Substitutions in a minibinder against sex hormone-binding globulin

The target is the laminin G-like domain of sex hormone-binding globulin from Phodopus sungorus.

Target sequence: GLFFPQGTHAEFSLQDIPQPRTDPWSFSLELGLKLVDGSGCLLALGTRTNSSWLSLHLQDQKVVLSSGVEPKLVLALDMGLPLQLKLDILKVVLSQGPKTEVLGASASRLAALRTLWSHPQGLLSLGALAGDNSSASFCLSDLWVQGQRLDIDQALNRSQNIWTHSC

Starting binder sequence: DEEFTREVLEFFEEKAEELEELLEEDDEEALEYAEEYERELDEAYRKIARRDFDERDAIRLHRAAVRLERLIEEIRERFERRRQ

The two are predicted to dock like this:
Amino acid sequence: GLFFPQGTHAEFSLQDIPQPRTDPWSFSLELGLKLVDGSGCLLALGTRTNSSWLSLHLQDQKVVLSSGVEPKLVLALDMGLPLQLKLDILKVVLSQGPKTEVLGASASRLAALRTLWSHPQGLLSLGALAGDNSSASFCLSDLWVQGQRLDIDQALNRSQNIWTHSC
Amino acid sequence: DEEFTREVLEFFEEKAEELEELLEEDDEEALEYAEEYERELDEAYRKIARRDFDERDAIRLHRAAVRLERLIEEIRERFERRRQ
Repeated sequence: GLFFPQGTHAEFSLQDIPQPRTDPWSFSLELGLKLVDGSGCLLALGTRTNSSWLSLHLQDQKVVLSSGVEPKLVLALDMGLPLQLKLDILKVVLSQGPKTEVLGASASRLAALRTLWSHPQGLLSLGALAGDNSSASFCLSDLWVQGQRLDIDQALNRSQNIWTHSC
Repeated sequence: DEEFTREVLEFFEEKAEELEELLEEDDEEALEYAEEYERELDEAYRKIARRDFDERDAIRLHRAAVRLERLIEEIRERFERRRQ
């Protein structure tokens, strides 16, 4: 797995990773996390100029899901279980094993979020966002998107001090 | 689940029709109704989130909710300035 020191990041173009299912629309990702410390961004969906369309933040051994004006979801991390984020046309689901939090997001916000996958600058970002004062560090042991494992080494705009053997 | 889906779709459709009429009539109470229906829509989203739906019902619920939300937003854009 890859260790993300404080202040590091990696980005993927949403058009270059496995695509959502479209009948009906759904998108699923799964993170293996270890050695989580501090607070800051873990994952964001957005563009380079607006990275807060949907985000997961680390805070005191918890993950907080935010989409701006909607209520936040909070999940206490269990390092022994993968963290799953599932989006469909009706809801956002954040889960680890039996622990599940569901956000009944507005239909129009979910529809707007889905447009990121056709946006030429749509990004999946891991780690610190540009200009963020993040103290978070973590080991990413696995990243799965639509059931396919992604190779973090092939990410767009990857920080060079992310280590391949630190986990 | 069929009965829940039917009831929520009827609610969404009825409220959308009411808001369309208020827009057509340029009714000064439109914003007040839109705000009330937005609160009811938020409650519907919470009930929807607790349930599982097959593909057809999920698409129908989503489309009806988007229509109602668009009408609420249109009413806000037209009438919000009149309140200020």

All structures and effects on binding here are computed predictions, and none is measured.

Mutant 1. The modelled interface after p.Arg51His/p.Asp52Tyr is far less stable. In the starting binder, both loop residues engage target Lys91, Arg51 through a backbone hydrogen bond and Asp52 through a salt bridge. Tyrosine removes the negative charge facing that lysine and adds bulk, but the mutant has no reliable docked position, and neither substitution can be singled out. The starting design remains the incumbent.

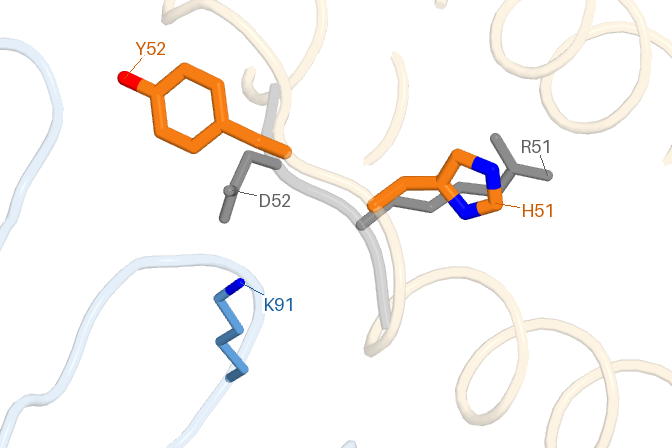
The p.Arg51His/p.Asp52Tyr mutant is overlaid on the earlier pose near target Lys91, with old side chains in gray, new ones in orange and target residues in blue. Here and below, any dashes link polar atoms that lie close in one sampled model; a bond that most other predictions lack is treated as absent in the text.

Mutant 2. With p.Tyr45Asn/p.Arg46Gln, affinity for the target is predicted to increase. On the binder's second helix, Tyr45 rests against target Ser106 and Ala107 and hydrogen bonds to the Ala107 backbone, while binder Arg46 has no consistent partner. The new Asn45 and Gln46 both lie against target Gly104, and the glutamine hydrogen bonds to its backbone. Binder Ala49 also gains packing and a backbone hydrogen bond with target Lys91. Glycine leaves its main chain accessible, which may suit these neutral amides, though the credit belongs to the pair. This mutant becomes the incumbent.

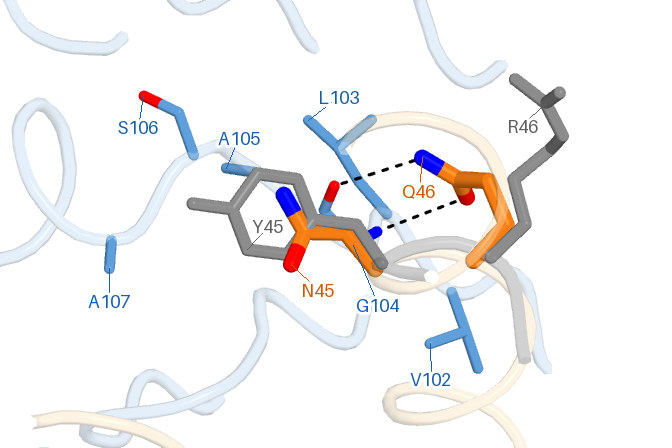
The p.Tyr45Asn/p.Arg46Gln substitutions are shown beside target residues Val102 through Ala107.

Mutant 3. Next is p.His62Phe; predicted binding drops sharply. His62, on the binder's third helix, sits against target Ile89 and Ala107 and hydrogen bonds to the target's Ile89 backbone and Arg114. Phenylalanine keeps the packing and extends it to target Ala111 and Arg114, but its ring cannot form those bonds. The hydrogen bond from binder Ala49 to target Lys91 also disappears. Added nonpolar contact apparently does not make up for the polar ring nitrogens, and the incumbent stands.

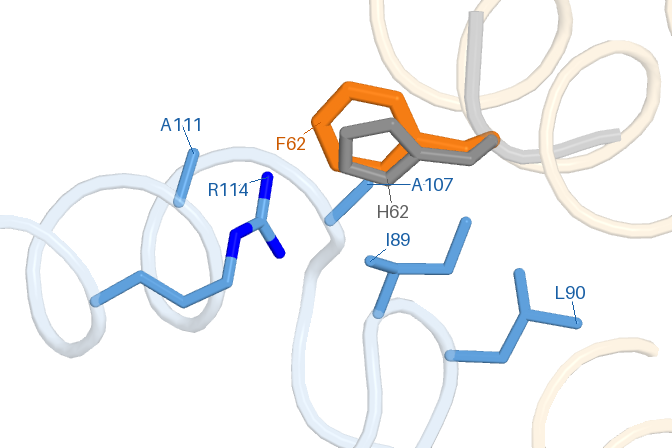
The p.His62Phe substitution is shown among target Ile89, Leu90, Ala107, Ala111 and Arg114.

Mutant 4. Carrying p.Glu55Ser/p.His62Tyr, the binder is expected to attach far less firmly. In the incumbent, Glu55 lies against target Pro24, and His62 bonds to target Ile89 and Arg114. The mutant cannot be placed with confidence. Serine shortens the reach toward the proline, and tyrosine holds its polar group much farther out than histidine does, so either could contribute. Neither is kept.

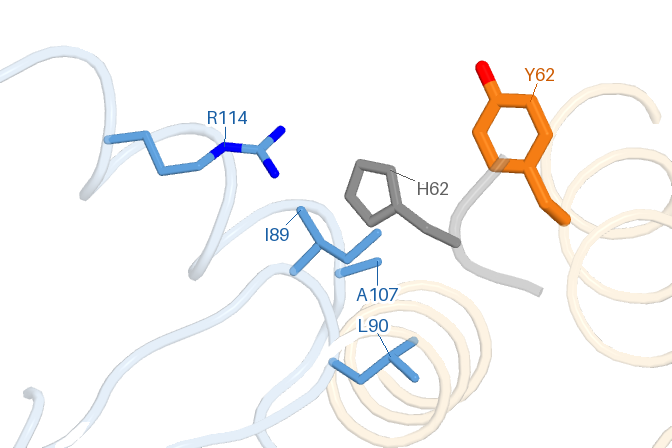
The p.His62Tyr substitution is overlaid on the earlier pose with target Ile89, Leu90, Ala107 and Arg114.

Mutant 5. The p.Gln46Arg/p.His62Phe mutant is built from the incumbent and is predicted to be much the weaker binder. It replaces the glutamine that bonds to target Gly104 and the histidine that bonds to target Ile89 and Arg114, and no dependable binding geometry emerges. Phenylalanine alone is already costly in mutant 3, so this says little about restoring arginine. The incumbent is unchanged.

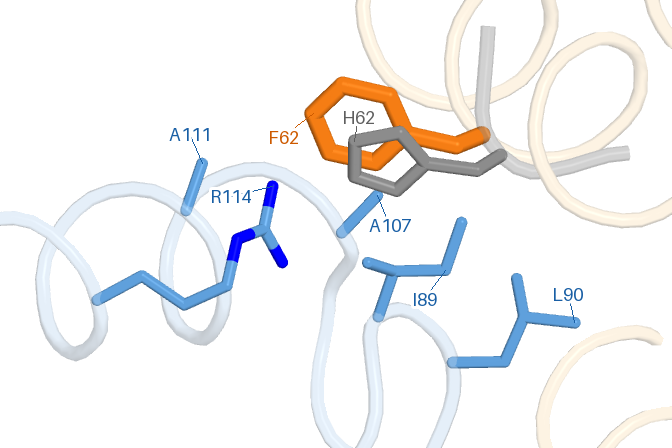
The p.His62Phe substitution appears with target Ile89, Leu90, Ala107, Ala111 and Arg114.

Mutant 6. With p.Val66Leu, the binder is predicted to grip the target far better. Val66, a helical turn beyond binder His62, touches target Ala107. Leucine keeps that contact and reaches target Ser108 as well. The longer nonpolar side chain probably fills space over these small residues of the target helix that valine leaves open. As the only change, it accounts for the gain, and Leu66 joins Asn45 and Gln46 in the incumbent.

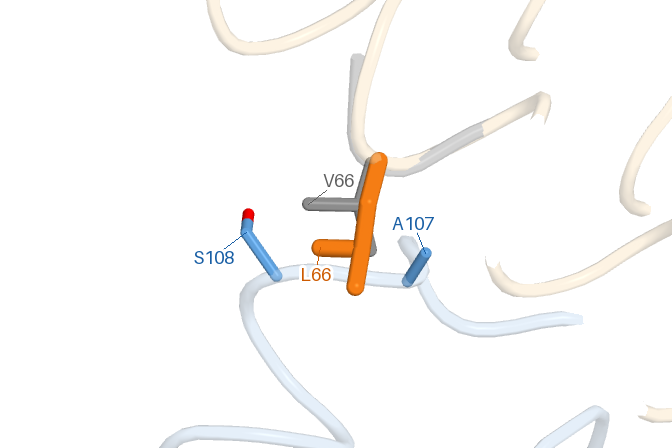
The p.Val66Leu substitution is shown next to target Ala107 and Ser108.

Mutant 7. The interface after p.His62Phe, now alongside binder Leu66, is computed to be far less stable. In this incumbent, His62 still contacts target Ile89 and Ala107 and bonds to the Ile89 backbone, although it shows no bond to target Arg114. The mutant has no well-defined placement. This suggests that the backbone bond matters in its own right and that better packing nearby cannot replace it. The histidine stays.

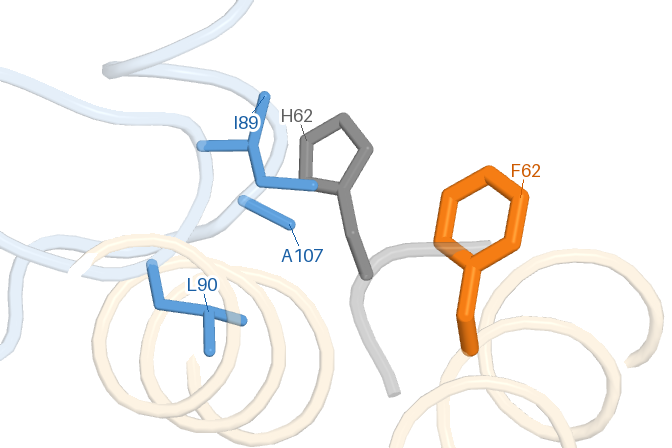
The p.His62Phe mutant is overlaid on the earlier pose beside target Ile89, Leu90 and Ala107.

Mutant 8. With p.His62Val/p.Ala65Val, affinity is expected to decrease greatly. Valine at binder position 62 has no side-chain donor for the target Ile89 backbone. Binder Ala65 only grazes target Ala107, and a branched replacement may crowd that spot or weaken the helix. The mutant's position on the target is uncertain, so these remain inferences about substitutions made together. Both are dropped.

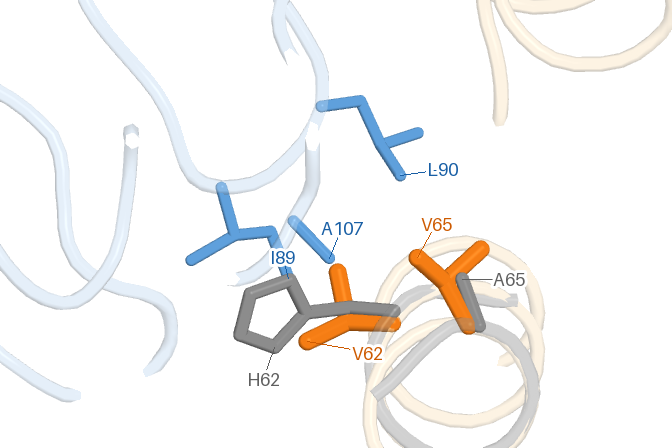
The p.His62Val/p.Ala65Val mutant is overlaid on the earlier pose with target Ile89, Leu90 and Ala107.

Mutant 9. Next is p.Ile59Ala/p.His62Gln; modelled binding drops steeply. Binder Ile59 touches target Pro24, and alanine there touches both Pro24 and Asp23. Binder Gln62 gives up the histidine's partners, target Ile89 and Ala107, to lie against target Trp25 and bond to its backbone. Binder Arg63 gains a salt bridge to target Asp23, but binder Gln46 and Phe53 lose their packing against target Gly104 and Leu90, respectively. Glutamine can hydrogen bond, yet here it does so at another site, and the rearranged contacts seem a poor exchange. The incumbent stands.

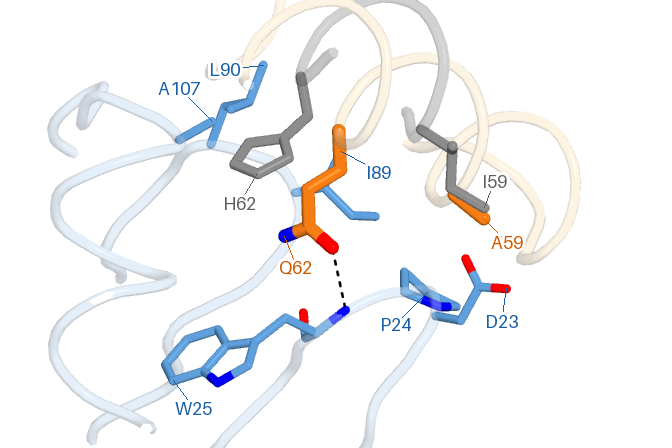
The p.Ile59Ala/p.His62Gln substitutions are shown with target Asp23, Pro24, Trp25, Ile89, Leu90 and Ala107.

Mutant 10. Carrying p.Glu55Pro/p.Glu69Asp, the binder is predicted to attach more firmly. Binder Pro55 keeps the contact with target Pro24 but lacks the glutamate's salt bridge to target Arg21. Binder Asp69 preserves the hydrogen bonds to the backbone of target Ala107 and Ser108 and to the Ser108 side chain, while its packing narrows from target Ser106, Ala107 and Ser108 to Ser108 alone. Target Lys91 loses its bonds to binder Ala49, Arg51 and Asp52, so the contacts do not explain the gain. Proline may steady the start of the binder's third helix, and the shorter carboxylate may cap the target helix with less flexibility to lose. Both substitutions enter the incumbent, with their separate effects unknown.

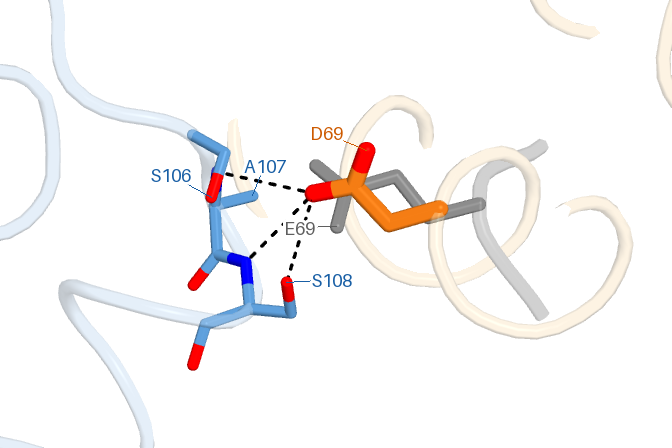
The p.Glu69Asp substitution is shown beside target Ser106, Ala107 and Ser108.

Mutant 11. Built from the incumbent, p.Ala49Leu/p.Ala58Leu is computed to be by far the weaker binder. Binder Ala49 sits against target Lys91, and binder Ala58 against target Leu90. With leucine at both sites, no convincing complex is found. Where a methyl group already reaches the target, a larger side chain may push the surfaces apart, though this pair does not show which site matters. Both alanines are retained.

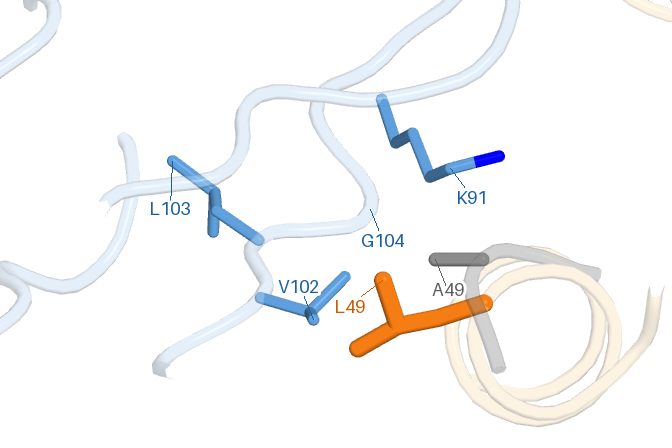
The p.Ala49Leu substitution is overlaid on the earlier pose near target Lys91, Val102, Leu103 and Gly104.

Mutant 12. With p.Ala49Leu alone, the binder's predicted grip is far worse. The alanine's contact with target Lys91 again gives way to an uncertain placement. This substitution is therefore enough to cause a large loss, probably because there is little room between the binder's second helix and the target here. The separate effect of leucine at binder position 58 remains unknown, and the incumbent stays.

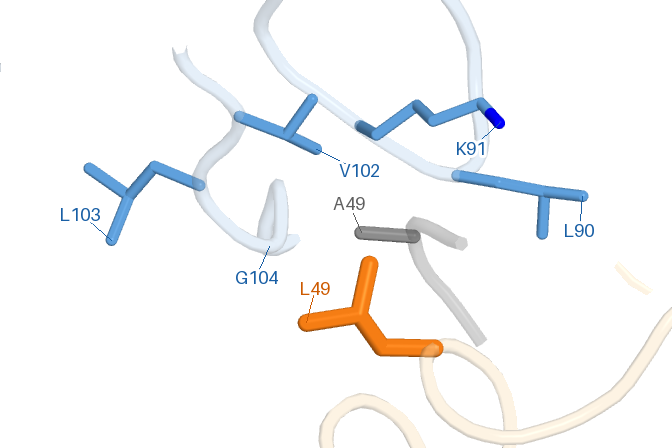
The p.Ala49Leu substitution is shown among target Leu90, Lys91, Val102, Leu103 and Gly104.

Mutant 13. The modelled interface after p.Ala65Pro is much less stable. Alanine and proline alike only brush target Ala107, but contacts change farther away. Binder Asn45 and Gln46 lose their packing against target Gly104, and binder Ile59 leaves target Pro24. Binder Arg51 and Asp52 regain their bonds to target Lys91 without offsetting the loss. Unlike binder Pro55, this proline falls well inside the third helix, where it likely breaks backbone hydrogen bonding and distorts the binding face. It is not carried forward.

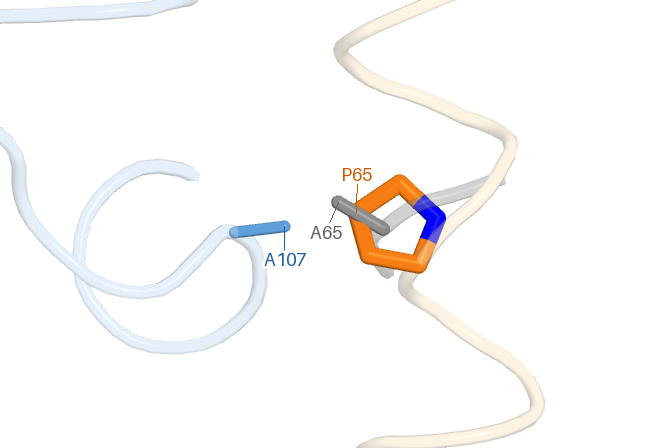
The p.Ala65Pro substitution is shown next to target Ala107.

Mutant 14. With p.Ile48Ser/p.His62Lys, affinity is predicted to decrease sharply. Binder Ile48 makes a hydrophobic contact with target Leu90, which the small, polar serine does not maintain. Binder Lys62 leaves the histidine's site at target Ile89, Ala107 and Arg114, forming a salt bridge with target Asp88 and touching target Pro24 and Leu90. The binder shifts, bringing its Glu38 and Asp42 onto the target around Ser106 and Ala107, while its Ala49, Phe53 and Pro55 lose their packing. The new charge pair apparently cannot compensate, and the incumbent stands.

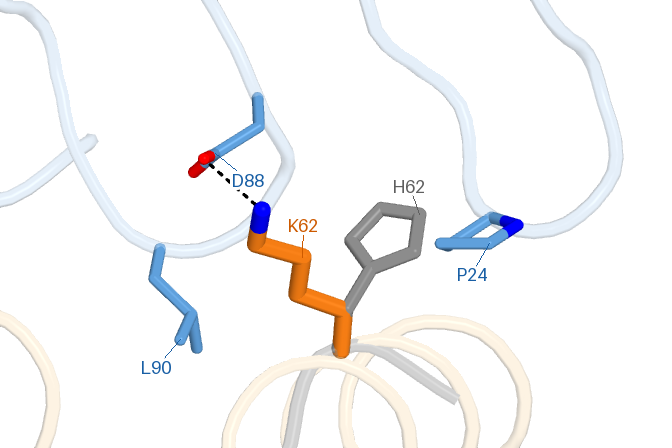
The p.His62Lys substitution is shown with target Pro24, Asp88 and Leu90, with the old binder overlaid on the new pose.

Mutant 15. Next is p.Pro55Arg; computed binding drops heavily. Binder Pro55 rests against target Pro24, whereas the arginine mutant cannot be reliably positioned. The earlier glutamate at this site pairs with target Arg21, so a long, positive side chain may be repelled, and any rigidity from proline is lost too. The incumbent keeps Pro55.

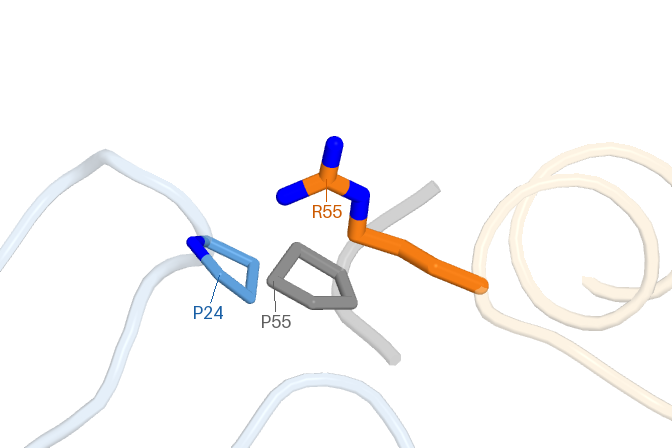
The p.Pro55Arg mutant is overlaid on the earlier pose beside target Pro24.

Mutant 16. Carrying p.Ala49Ile/p.Asp69Thr, the binder is expected to attach much less firmly. No trustworthy docked structure is available to show new contacts. Isoleucine adds bulk where binder Ala49 meets target Lys91, as leucine does in mutant 12. Threonine removes the carboxylate with which binder Asp69 bonds to target Ala107 and Ser108. Either could be responsible, and neither is kept.

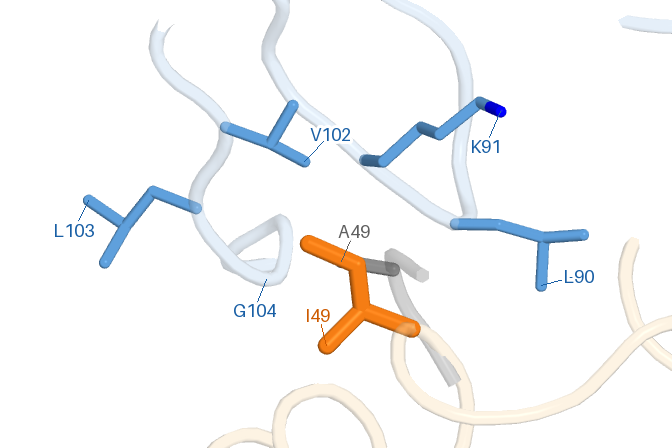
The p.Ala49Ile substitution is shown among target Leu90, Lys91, Val102, Leu103 and Gly104.

The best design overall is mutant 10, which carries p.Tyr45Asn/p.Arg46Gln/p.Glu55Pro/p.Val66Leu/p.Glu69Asp relative to the start. Its interface is modelled with confidence, and its predicted binding is far better than that of the starting design.

Final binder sequence: DEEFTREVLEFFEEKAEELEELLEEDDEEALEYAEEYERELDEANQKIARRDFDPRDAIRLHRAALRLDRLIEEIRERFERRRQ

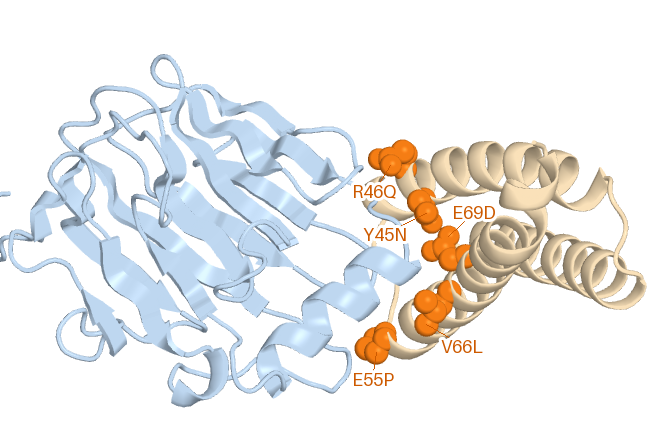
The whole final complex shows the target in pale blue and the binder in pale orange, with side chains that differ from the start as orange spheres.

Against this target, the predictions favor compact polar side chains that reach its backbone, surrounded by closely fitted nonpolar ones. On the binder's third helix, they favor His62 bonding to target Ile89, Leu66 covering target Ala107 and Ser108, and a carboxylate at position 69 bonding to that same stretch. On the second helix, they favor the amide pair Asn45 and Gln46 against target Gly104, with a small Ala49 beside target Lys91. Binder Ile48, Phe53 and Ala58 supply nonpolar contact with target Leu90, and binder Pro55 and Ile59 with target Pro24, although most of these are not tested singly.

The predictions disfavor bulk at binder position 49, arginine at 55 and proline within the helix at 65. Every mutant lacking His62 also fares far worse, though only phenylalanine is tested alone. Salt bridges to target Arg21 and Lys91 appear dispensable, and new ones are unlikely to repay the loss of the backbone hydrogen bonds and close packing.